Supplementary note: sequential mutation of a nanobody against an Mrr-domain protein from Glomeromycetes

The target was a type IV restriction endonuclease Mrr domain-containing protein from Glomeromycetes, and the sequence used may be one domain of it. Type IV restriction enzymes cut DNA that carries modified bases. Nothing described here was produced or assayed: the structures and the binding effects alike are computed. Target sequence: MVAEIETTSALKNKLKKTFKSPVEVFTNRIMHDETGNPIMEWDGILLCRDKVFLCECKHKISEEKLNEIVERLKEFPEKLKKAKDPEFKQLSDKELVGVACGSLFPEALKQKALEVGLIVVYPDGGRYYVGMPKKWMMSLCNFL

The binder was a nanobody of 112 residues, numbered sequentially along the chain rather than by an antibody scheme. Starting sequence: EVQLVESGGGLVQAGGSLRLSCVASGINLSDYLVAWYRQPPGNERDWVATIFETSKGYADSVKGRFTVSRDNAKNTLYLQMNSLEPEDTATYYCWDFNKDIWGQGTLVTVSS

Folding the sequences together gives this model.
């Protein structure tokens, strides 16, 4: 719980600084279909400008977890069409960004996550850091 | 531990040139988004220039006059400042986006 709060706060702060815009932390993280059955859940959802950040947090990041995040991102648009909750309907126009958060995040897996377009959140030296894909950092050169 | 150390500041006449250096230790600059900021006396820090790999960005106020570059073998970031104006007087800082680390700064004074 504390580690999840710290990782969400670190991401929120980084996004707010990076995009110079407010960041909304989405409290309803479970999508339900029309019959009320849960169809997808994320550990965190953050909104900033035209982007939605979909977070999965684990104590230890594995290759299987990274693959799962990527597949769930691919499924998200279709699942969103089935979602009954009005607050989720607003996400259809936003760019989807996956985030892998972990207390134990091997360096090779951070690089793999970044290569497939995920943001990574991890602790180092008592602080939490946010790593962004190279494509994002290249575009940020003119935005800062 | 990560450290950024700026140097090359000094007093220069308007129209002159100066090259600032930022030497990094504890990180490999080739993998990081790094930037120059400046803080004029009594003001907030303003963005000047950014470099990541081959991508570069500049504030409108310095475009065409300043050039950011990097020497990966020396792990050093450079800011070439040409056609200096009194308004460029500031303490110049090197900043690493990834770790949110600042150097201690180097003072540039441009006299008329």
């Amino acid at each position: 719980m504390v580690a999840e709060i710290e990782t969400t706060s670190a991401l929120k702060n980084k996004l707010k600084k990076t995009f110079k815009s407010p960041v909304e932390v989405f409290t309803n993280r479970i999508m339900h279909d029309e019959t009320g059955n849960p169809i997808m859940e994320w550990d965190g959802i953050l909104l900033c400008r035209d982007k939605v950040f979909l977070c999965e947090c684990k104590h230890k990041i594995s290759e299987e977890k990274l693959n799962e995040i990527v597949e769930r991102l691919k499924e998200f648009p279709e699942k969103l069409k089935k979602a009954k909750d009005p607050e989720f309907k607003q996400l259809s126009d936003k760019e989807l960004v996956g985030v892998a958060c972990g207390s134990l995040f091997p360096e090779a897996l951070k690089q793999k996550a970044l290569e497939v377009g995920l943001i990574v959140v991890y602790p180092d030296g008592g602080r939490y850091y946010v790593g962004m894909p190279k494509k994002w950092m290249m575009s940020l050169c003119n935005f800062l | 531990e990560v450290q950024l150390v700026e140097s090359g500041g000094g007093l220069v006449q308007a129209g002159g040139s100066l090259r600032l250096s930022c030497v990094a230790s504890g990180i490999n600059l080739s993998d990081y988004l790094v930037a120059w900021y400046r803080q004029p006396p009594g003001n907030e820090r303003d963005w000047v220039a950014t470099i990541f790999e081959t991508s570069k960005g500049y504030a409108d106020s310095v475009k065409g006059r300043f050039t950011v570059s990097r020497d990966n073998a020396k792990n050093t970031l450079y800011l070439q400042m040409n056609s200096l104006e009194p308004e460029d007087t500031a303490t110049y800082y090197c900043w690493d986006f990834n770790k949110d680390i600042w150097g201690q700064g180097t003072l540039v004074t441009v006299s008329s």

In the starting model, the nanobody covered a patch built from helices, a strand and loops. Its greasy part was formed by the target's Met132, Met137, Met138, Leu140, Cys141 and Leu144. Around this lay the target's Lys14, Lys17 and Lys134, with Asp124 and Tyr129 on the strand. The binder's CDR2 faced mainly Lys134 and the nearby methionines, while its CDR3 reached Lys14, Lys17 and the strand. Each trial below is compared with the working design, meaning the best predicted binder up to that point.

The first trial combined three mutations: tyrosine in place of Thr50 in CDR2, and glutamate in place of Phe97 and isoleucine in place of Asn98 in CDR3. Thr50 had packed against the target's Cys141. Phe97 had lain against Lys14, Met132 and Leu140, with its backbone hydrogen-bonded to Lys14, and Asn98 had made only slight contact with the target. The variant scored far below the working design in predicted binding, and the start was retained. Its modelled pose was too uncertain to describe new contacts. Putting a charged side chain where Phe97 met greasy residues may have contributed, but the three mutations cannot be separated.

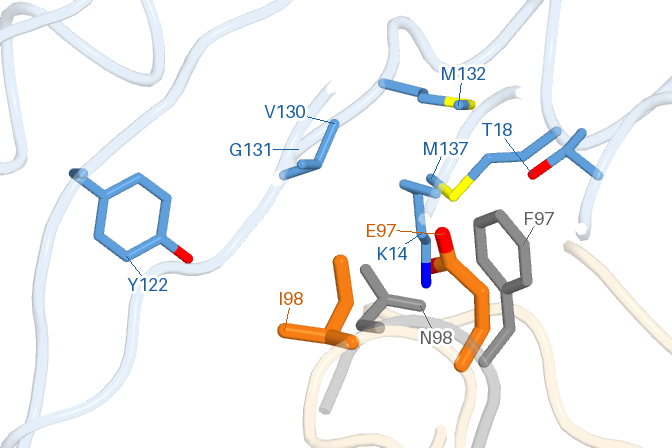
Glutamate in place of Phe97 and isoleucine in place of Asn98 (new side chains orange, old ones gray), laid onto the earlier pose beside the target's Lys14, Thr18, Tyr122, Val130, Gly131, Met132 and Met137 (blue). Throughout, dashed lines are the polar contacts of just the one model drawn; the description keeps to bonds found in a majority of the models.

The second trial placed phenylalanine at Asp100 in CDR3, where the aspartate had formed a salt bridge with the target's Lys17. Predicted binding scored far below that of the working design, which stood unchanged. No reliable placement was obtained for the new side chain. Phenylalanine has no charge to offer Lys17, so loss of the salt bridge is a likely part of the cause.

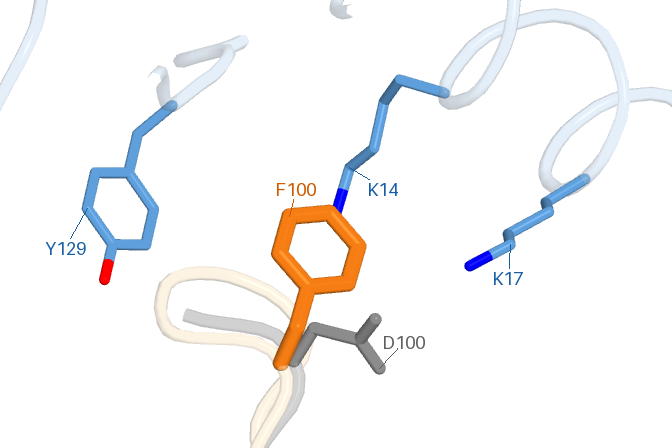
Phenylalanine in place of Asp100, laid onto the earlier pose near the target's Lys14, Lys17 and Tyr129.

The third trial put glutamate in place of Phe52, a CDR2 residue that had packed on the target's Lys134, Met137 and Met138. This variant, too, scored far below the working design in predicted binding and was set aside. The model gave no dependable contacts for Glu52. Although Lys134 could welcome a negative charge, the two methionines could not pair with it, which probably made glutamate a poor exchange for an aromatic ring.

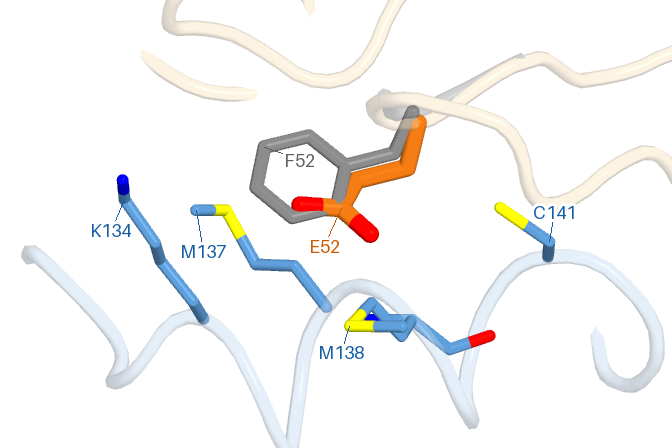
Glutamate in place of Phe52, laid onto the earlier pose with the target's Lys134, Met137, Met138 and Cys141.

In the fourth trial, leucine replaced both Thr50 and Tyr58 in CDR2. Thr50 had packed on the target's Cys141, and Tyr58 had only brushed Asn142. The pair scored far below the working design in predicted binding, so neither mutation was kept. With no trustworthy pose, the contacts do not explain the drop, nor do they show which leucine was responsible.

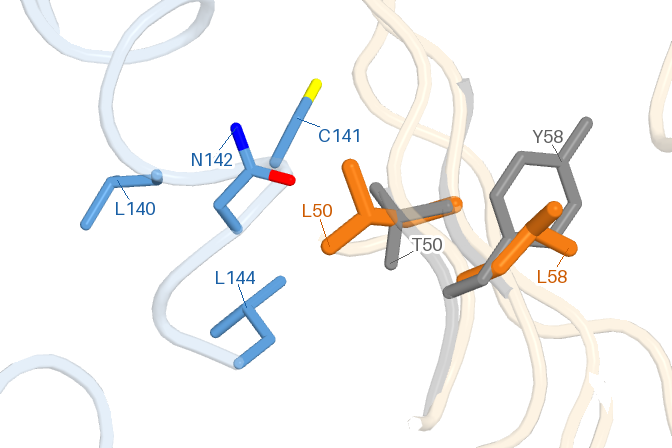
Leucine in place of Thr50 and of Tyr58, laid onto the earlier pose near the target's Leu140, Cys141, Asn142 and Leu144.

The fifth trial joined lysine in place of Ser55 in CDR2 with tyrosine in place of Phe97 and glycine in place of Ile101 in CDR3. Ser55 had packed on the target's Met138 and Cys141. Phe97 had held its greasy contacts and its backbone hydrogen bond to Lys14, whereas Ile101 had touched Arg127 only lightly. The working design survived, as the triple variant scored far below it in predicted binding. Its interface could not be modelled with confidence. A long, charged lysine near Met138 and Cys141 is one plausible problem, but the trial does not isolate it.

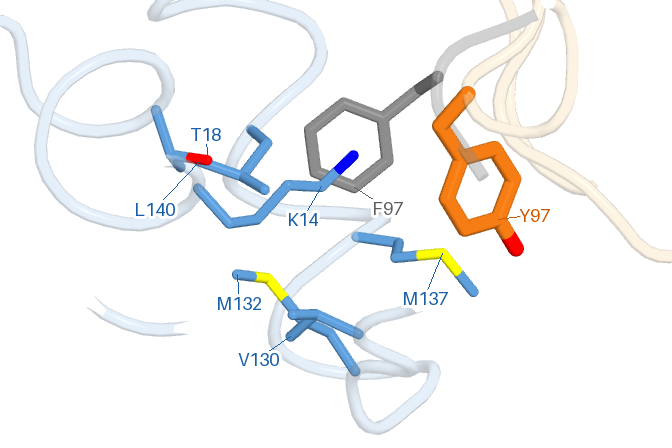
Tyrosine in place of Phe97, laid onto the earlier pose near the target's Lys14, Thr18, Val130, Met132, Met137 and Leu140.

The sixth trial changed one CDR2 residue, with isoleucine in place of Lys56. The lysine had made only glancing contact with the target's Cys141 and Asn142. Predicted binding was indistinguishable from that of the working design, and the mutation was not carried forward. Ile56 made the same faint contacts, which fits a position with little influence on the interface.

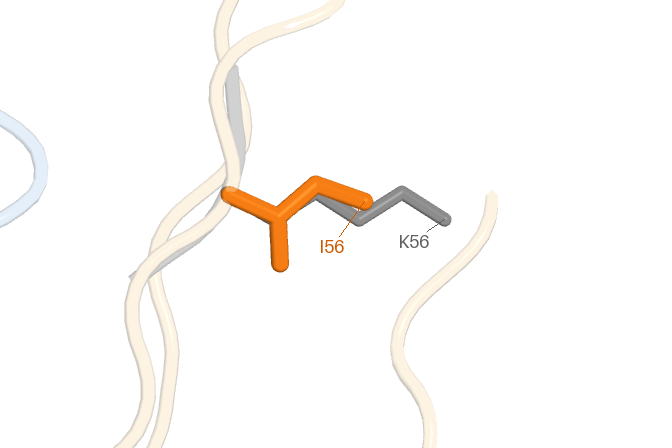
Isoleucine in place of Lys56, with no target residue close enough to be drawn.

The seventh trial paired tyrosine in place of Asp31 in CDR1 with leucine in place of Phe52 in CDR2. Asp31 had no steady contact with the target, while Phe52 packed on Lys134, Met137 and Met138. The double variant scored far below the working design in predicted binding and was dropped. Its pose was unreliable. Leucine is greasy but lacks an aromatic ring, which may matter at position 52, though the change at Asp31 clouds that reading.

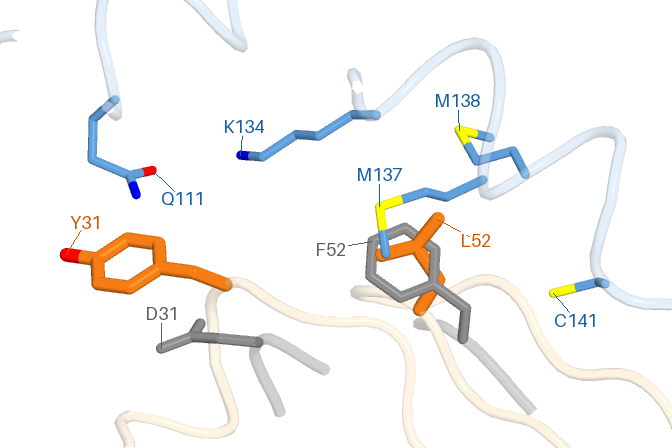
Leucine in place of Phe52 and tyrosine in place of Asp31, near the target's Gln111, Lys134, Met137, Met138 and Cys141.

The eighth trial combined histidine in place of Tyr32 in CDR1, isoleucine in place of Lys56 in CDR2 and tyrosine in place of Ile101 in CDR3. Tyr32 had no steady contact with the target, and Lys56 and Ile101 had only slight ones. This variant scored above the working design in predicted binding, and all three mutations were carried forward. His32 now grazed Met137, Ile56 was unchanged in its contacts, and Tyr101 had no steady partner. These contacts do not account for the gain. Since isoleucine at position 56 had made no difference alone, the benefit more likely came from His32, Tyr101 or the combination.

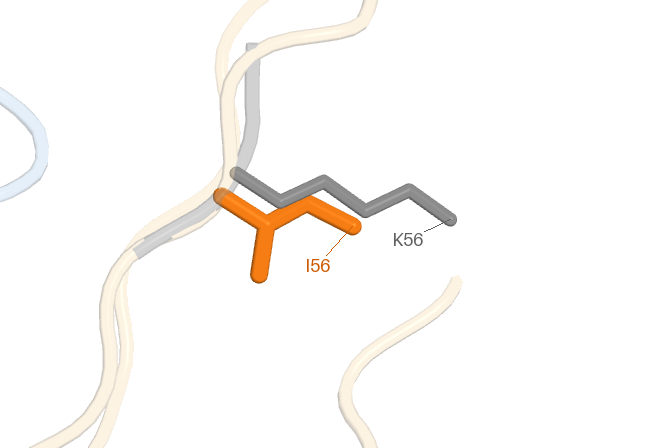
Isoleucine in place of Lys56, with no target residue close enough to be drawn.

The ninth trial placed tryptophan at Lys99 in CDR3. The lysine had formed a salt bridge with the target's Asp124 and packed on Tyr129. The variant scored far above the working design in predicted binding and replaced it. Trp99 gave up the salt bridge but lay against Tyr122, Asp124, Arg127, Tyr128 and Tyr129. Elsewhere, His32 came to pack on Tyr129 and Leu33 on Leu140, while Asp31 drew near Glu107, an unfavorable approach of like charges. The broad aromatic surface of tryptophan probably suited this tyrosine-rich strand better than lysine did.

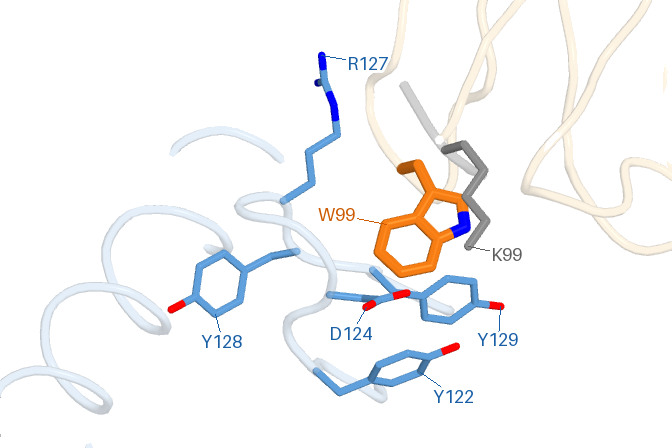
Tryptophan in place of Lys99, with the target's Tyr122, Asp124, Arg127, Tyr128 and Tyr129.

The tenth trial put aspartate in place of Thr54 in CDR2, a residue without steady target contact. Predicted binding stayed level with the working design, which was kept. Asp54 also found no steady partner, consistent with a position outside the working interface.

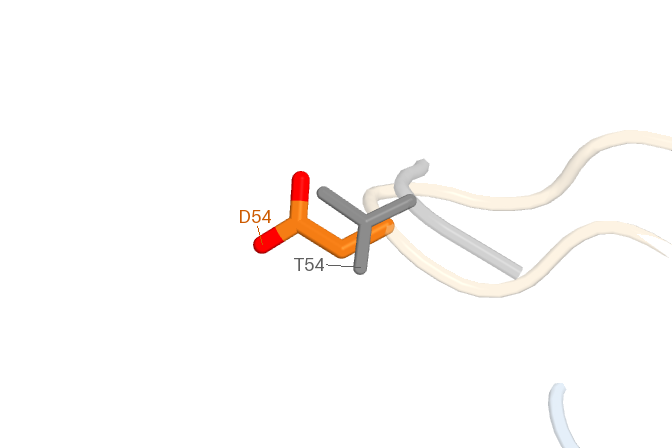
Aspartate in place of Thr54, with no target residue close enough to be drawn.

The eleventh trial combined proline in place of Ser55 with tyrosine in place of Trp99. Ser55 had packed on the target's Met138 and Cys141, and Trp99 on the strand residues listed above. The pair scored below the working design in predicted binding and was not adopted. Pro55 lost its steady contacts, and Thr50 no longer packed on Cys141, although Trp47 and Ile56 picked up some packing nearby. Tyr99 hydrogen-bonded to Asp124 and still packed on Asp124, Arg127 and Tyr129. The trial alone could not say which mutation did the harm.

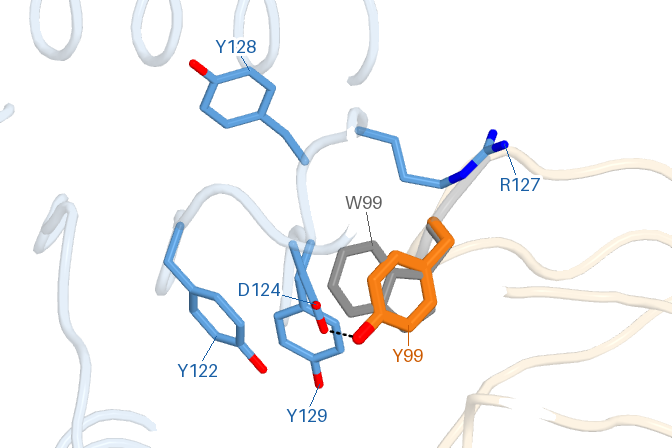
Tyrosine in place of Trp99, with the target's Tyr122, Asp124, Arg127, Tyr128 and Tyr129.

The twelfth trial made the tyrosine mutation at Trp99 alone, in the same working design. The tryptophan had packed on Tyr122, Asp124, Arg127, Tyr128 and Tyr129. Predicted binding was essentially unchanged, and Trp99 was retained. Tyr99 packed on fewer residues, Asp124 and Tyr129, but gained a hydrogen bond to Asp124, which may have offset the loss. The backbone hydrogen bond from Asp100 to Arg127 also disappeared. Set beside the previous trial, this result points to proline at position 55 as the likelier source of that decline.

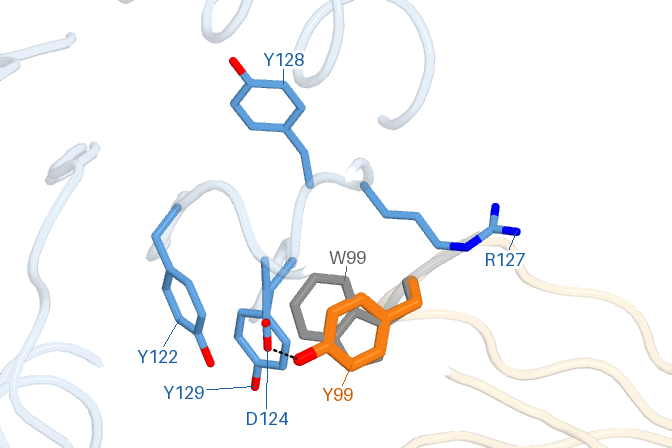
Tyrosine in place of Trp99 as a single mutation, near the target's Tyr122, Asp124, Arg127, Tyr128 and Tyr129.

The thirteenth trial changed three CDR3 residues: threonine in place of Trp95, phenylalanine in place of Asn98 and serine in place of Tyr101. Trp95 had lightly touched the target's Leu144, and Tyr101 had packed on Arg127. Asn98 had packed on Tyr129 and hydrogen-bonded to the backbone of Val130 through both its side chain and its own backbone. The variant scored far below the working design in predicted binding and was discarded, with no pose firm enough to interpret. Phenylalanine cannot supply the side-chain hydrogen bond of Asn98, a possible but unisolated cause.

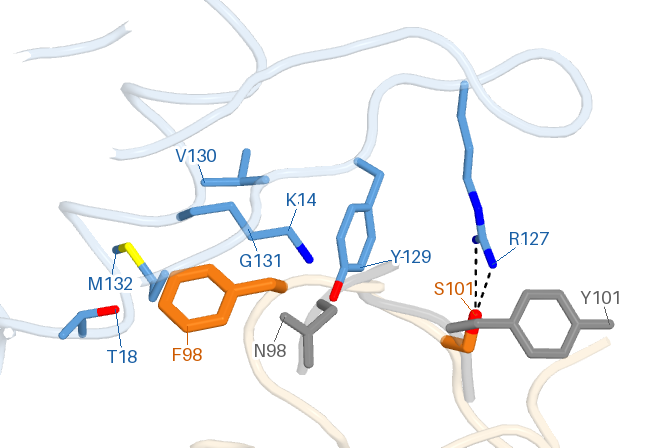
Phenylalanine in place of Asn98 and serine in place of Tyr101, near the target's Lys14, Thr18, Arg127, Tyr129, Val130, Gly131 and Met132.

The fourteenth trial introduced tyrosine in place of both Leu33 and Phe52, and isoleucine in place of Tyr101. Leu33 had packed on the target's Met137 and Leu140, Phe52 on Lys134, Met137 and Met138, and Tyr101 on Arg127. Predicted binding scored below the working design, which remained in place. Tyr33 added contact with Cys141 and a hydrogen bond to the backbone of Leu140, but Tyr52 kept only Met137. Ile101 still packed on Arg127, and Asp100 lost its backbone hydrogen bond there. The reduced packing at position 52 may explain part of the decline.

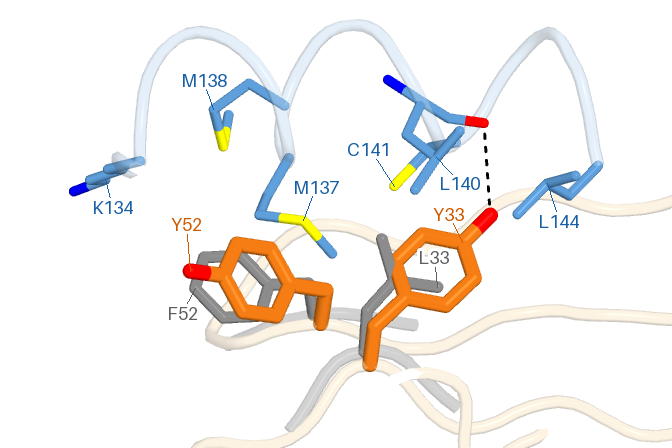
Tyrosine in place of Leu33 and of Phe52, with the target's Lys134, Met137, Met138, Leu140, Cys141 and Leu144.

The fifteenth trial paired glutamine in place of Ile51 with aspartate in place of Glu53, both in CDR2. Ile51 had only skimmed the target's Cys141, while Glu53 had packed on Lys134 and formed a salt bridge with it. The double variant scored above the working design in predicted binding, and both mutations were carried forward. Gln51 still made slight contact, and Asp53 preserved the salt bridge. Ser55 gained a side-chain hydrogen bond to the backbone of Met138, and Asp31 no longer sat close to Glu107. Those shifts may have helped, but the two mutations were not separated.

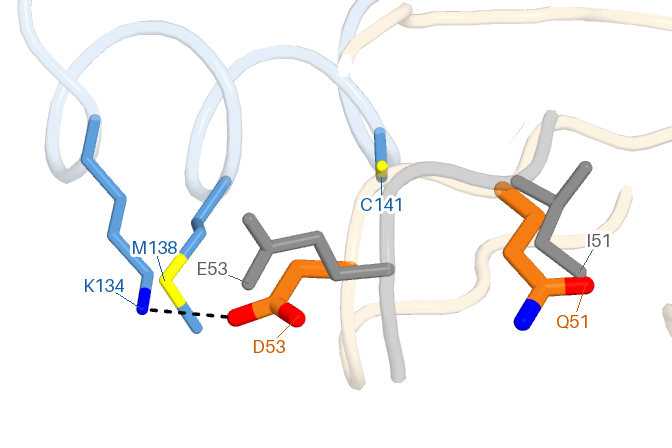
Aspartate in place of Glu53 and glutamine in place of Ile51, with the target's Lys134, Met138 and Cys141.

The sixteenth trial combined tyrosine in place of Trp99 with isoleucine in place of Tyr101. Trp99 had spanned the strand from Tyr122 to Tyr129, and Tyr101 had packed on Arg127. The pair scored below the working design in predicted binding and was not kept. Tyr99 again hydrogen-bonded to Asp124 with narrower packing, and Ile101 still met Arg127. Ser55 lost its hydrogen bond to Met138, and Asp31 returned near Glu107. Tyrosine at position 99 had been neutral in an earlier background, so isoleucine at 101, or the pairing, is the likelier cause.

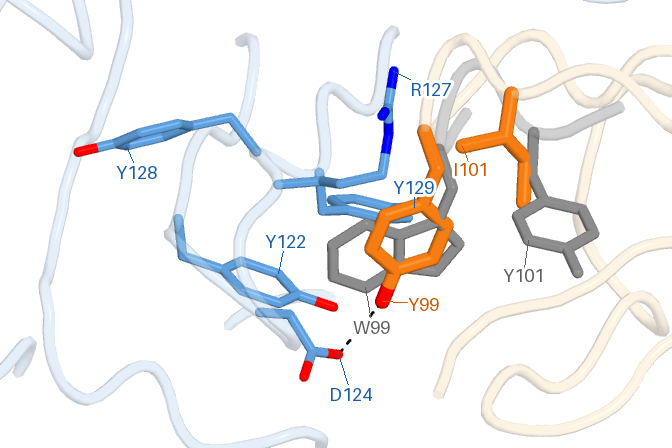
Tyrosine in place of Trp99 and isoleucine in place of Tyr101, near the target's Tyr122, Asp124, Arg127, Tyr128 and Tyr129.

The best predicted binder was therefore the design from the fifteenth trial, which scored far above the start. It carried His32, Gln51, Asp53, Ile56, Trp99 and Tyr101. Final sequence: EVQLVESGGGLVQAGGSLRLSCVASGINLSDHLVAWYRQPPGNERDWVATQFDTSIGYADSVKGRFTVSRDNAKNTLYLQMNSLEPEDTATYYCWDFNWDYWGQGTLVTVSS

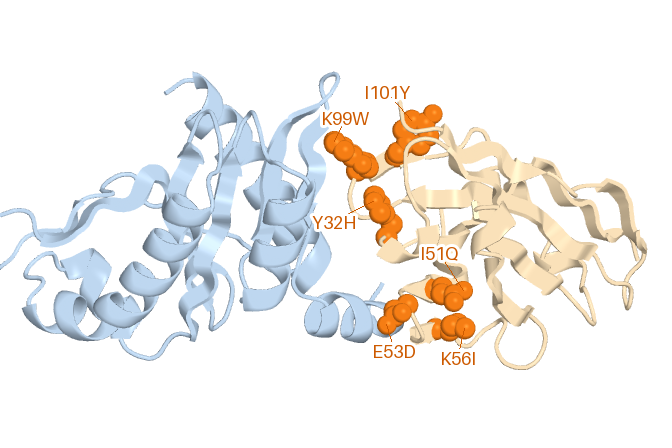
The whole final complex, with the target in pale blue, the binder in pale orange and the side chains that differ from the start as orange spheres.

Taken together, the predictions favor a binder that presents a greasy, largely aromatic surface to this target, edged with a few well-placed polar and acidic groups. At position 99, a large aromatic residue is favored against the strand from Tyr122 to Tyr129; tryptophan far outscored lysine, and tyrosine was about as good when tested alone. At position 52, phenylalanine is favored over Lys134, Met137 and Met138. Glutamate there was strongly disfavored by itself, while leucine and tyrosine appeared only in losing combinations. Phe97 likewise fits the pocket formed by Lys14, Met132, Met137 and Leu140, although its replacements were never tested singly.

The acidic residues have distinct places. An acid at position 53 is favored opposite Lys134, and aspartate kept that salt bridge. Asp100 is best retained, since phenylalanine there was sharply unfavorable, even though the final model shows its backbone bonding to Arg127 rather than a salt bridge to Lys17. A small polar serine at position 55 suits Met138 and Cys141; proline probably harms it, and lysine failed in a combination. Asn98 is worth keeping for its hydrogen bonds to Val130, and Thr50 for its contact with Cys141 and Leu144, with the caution that changes at both were always made alongside others. Tyrosine at position 101 appears preferable to isoleucine against Arg127, again without an isolated test. Positions 54 and 56 offer little leverage, as single mutations there left predicted binding unchanged.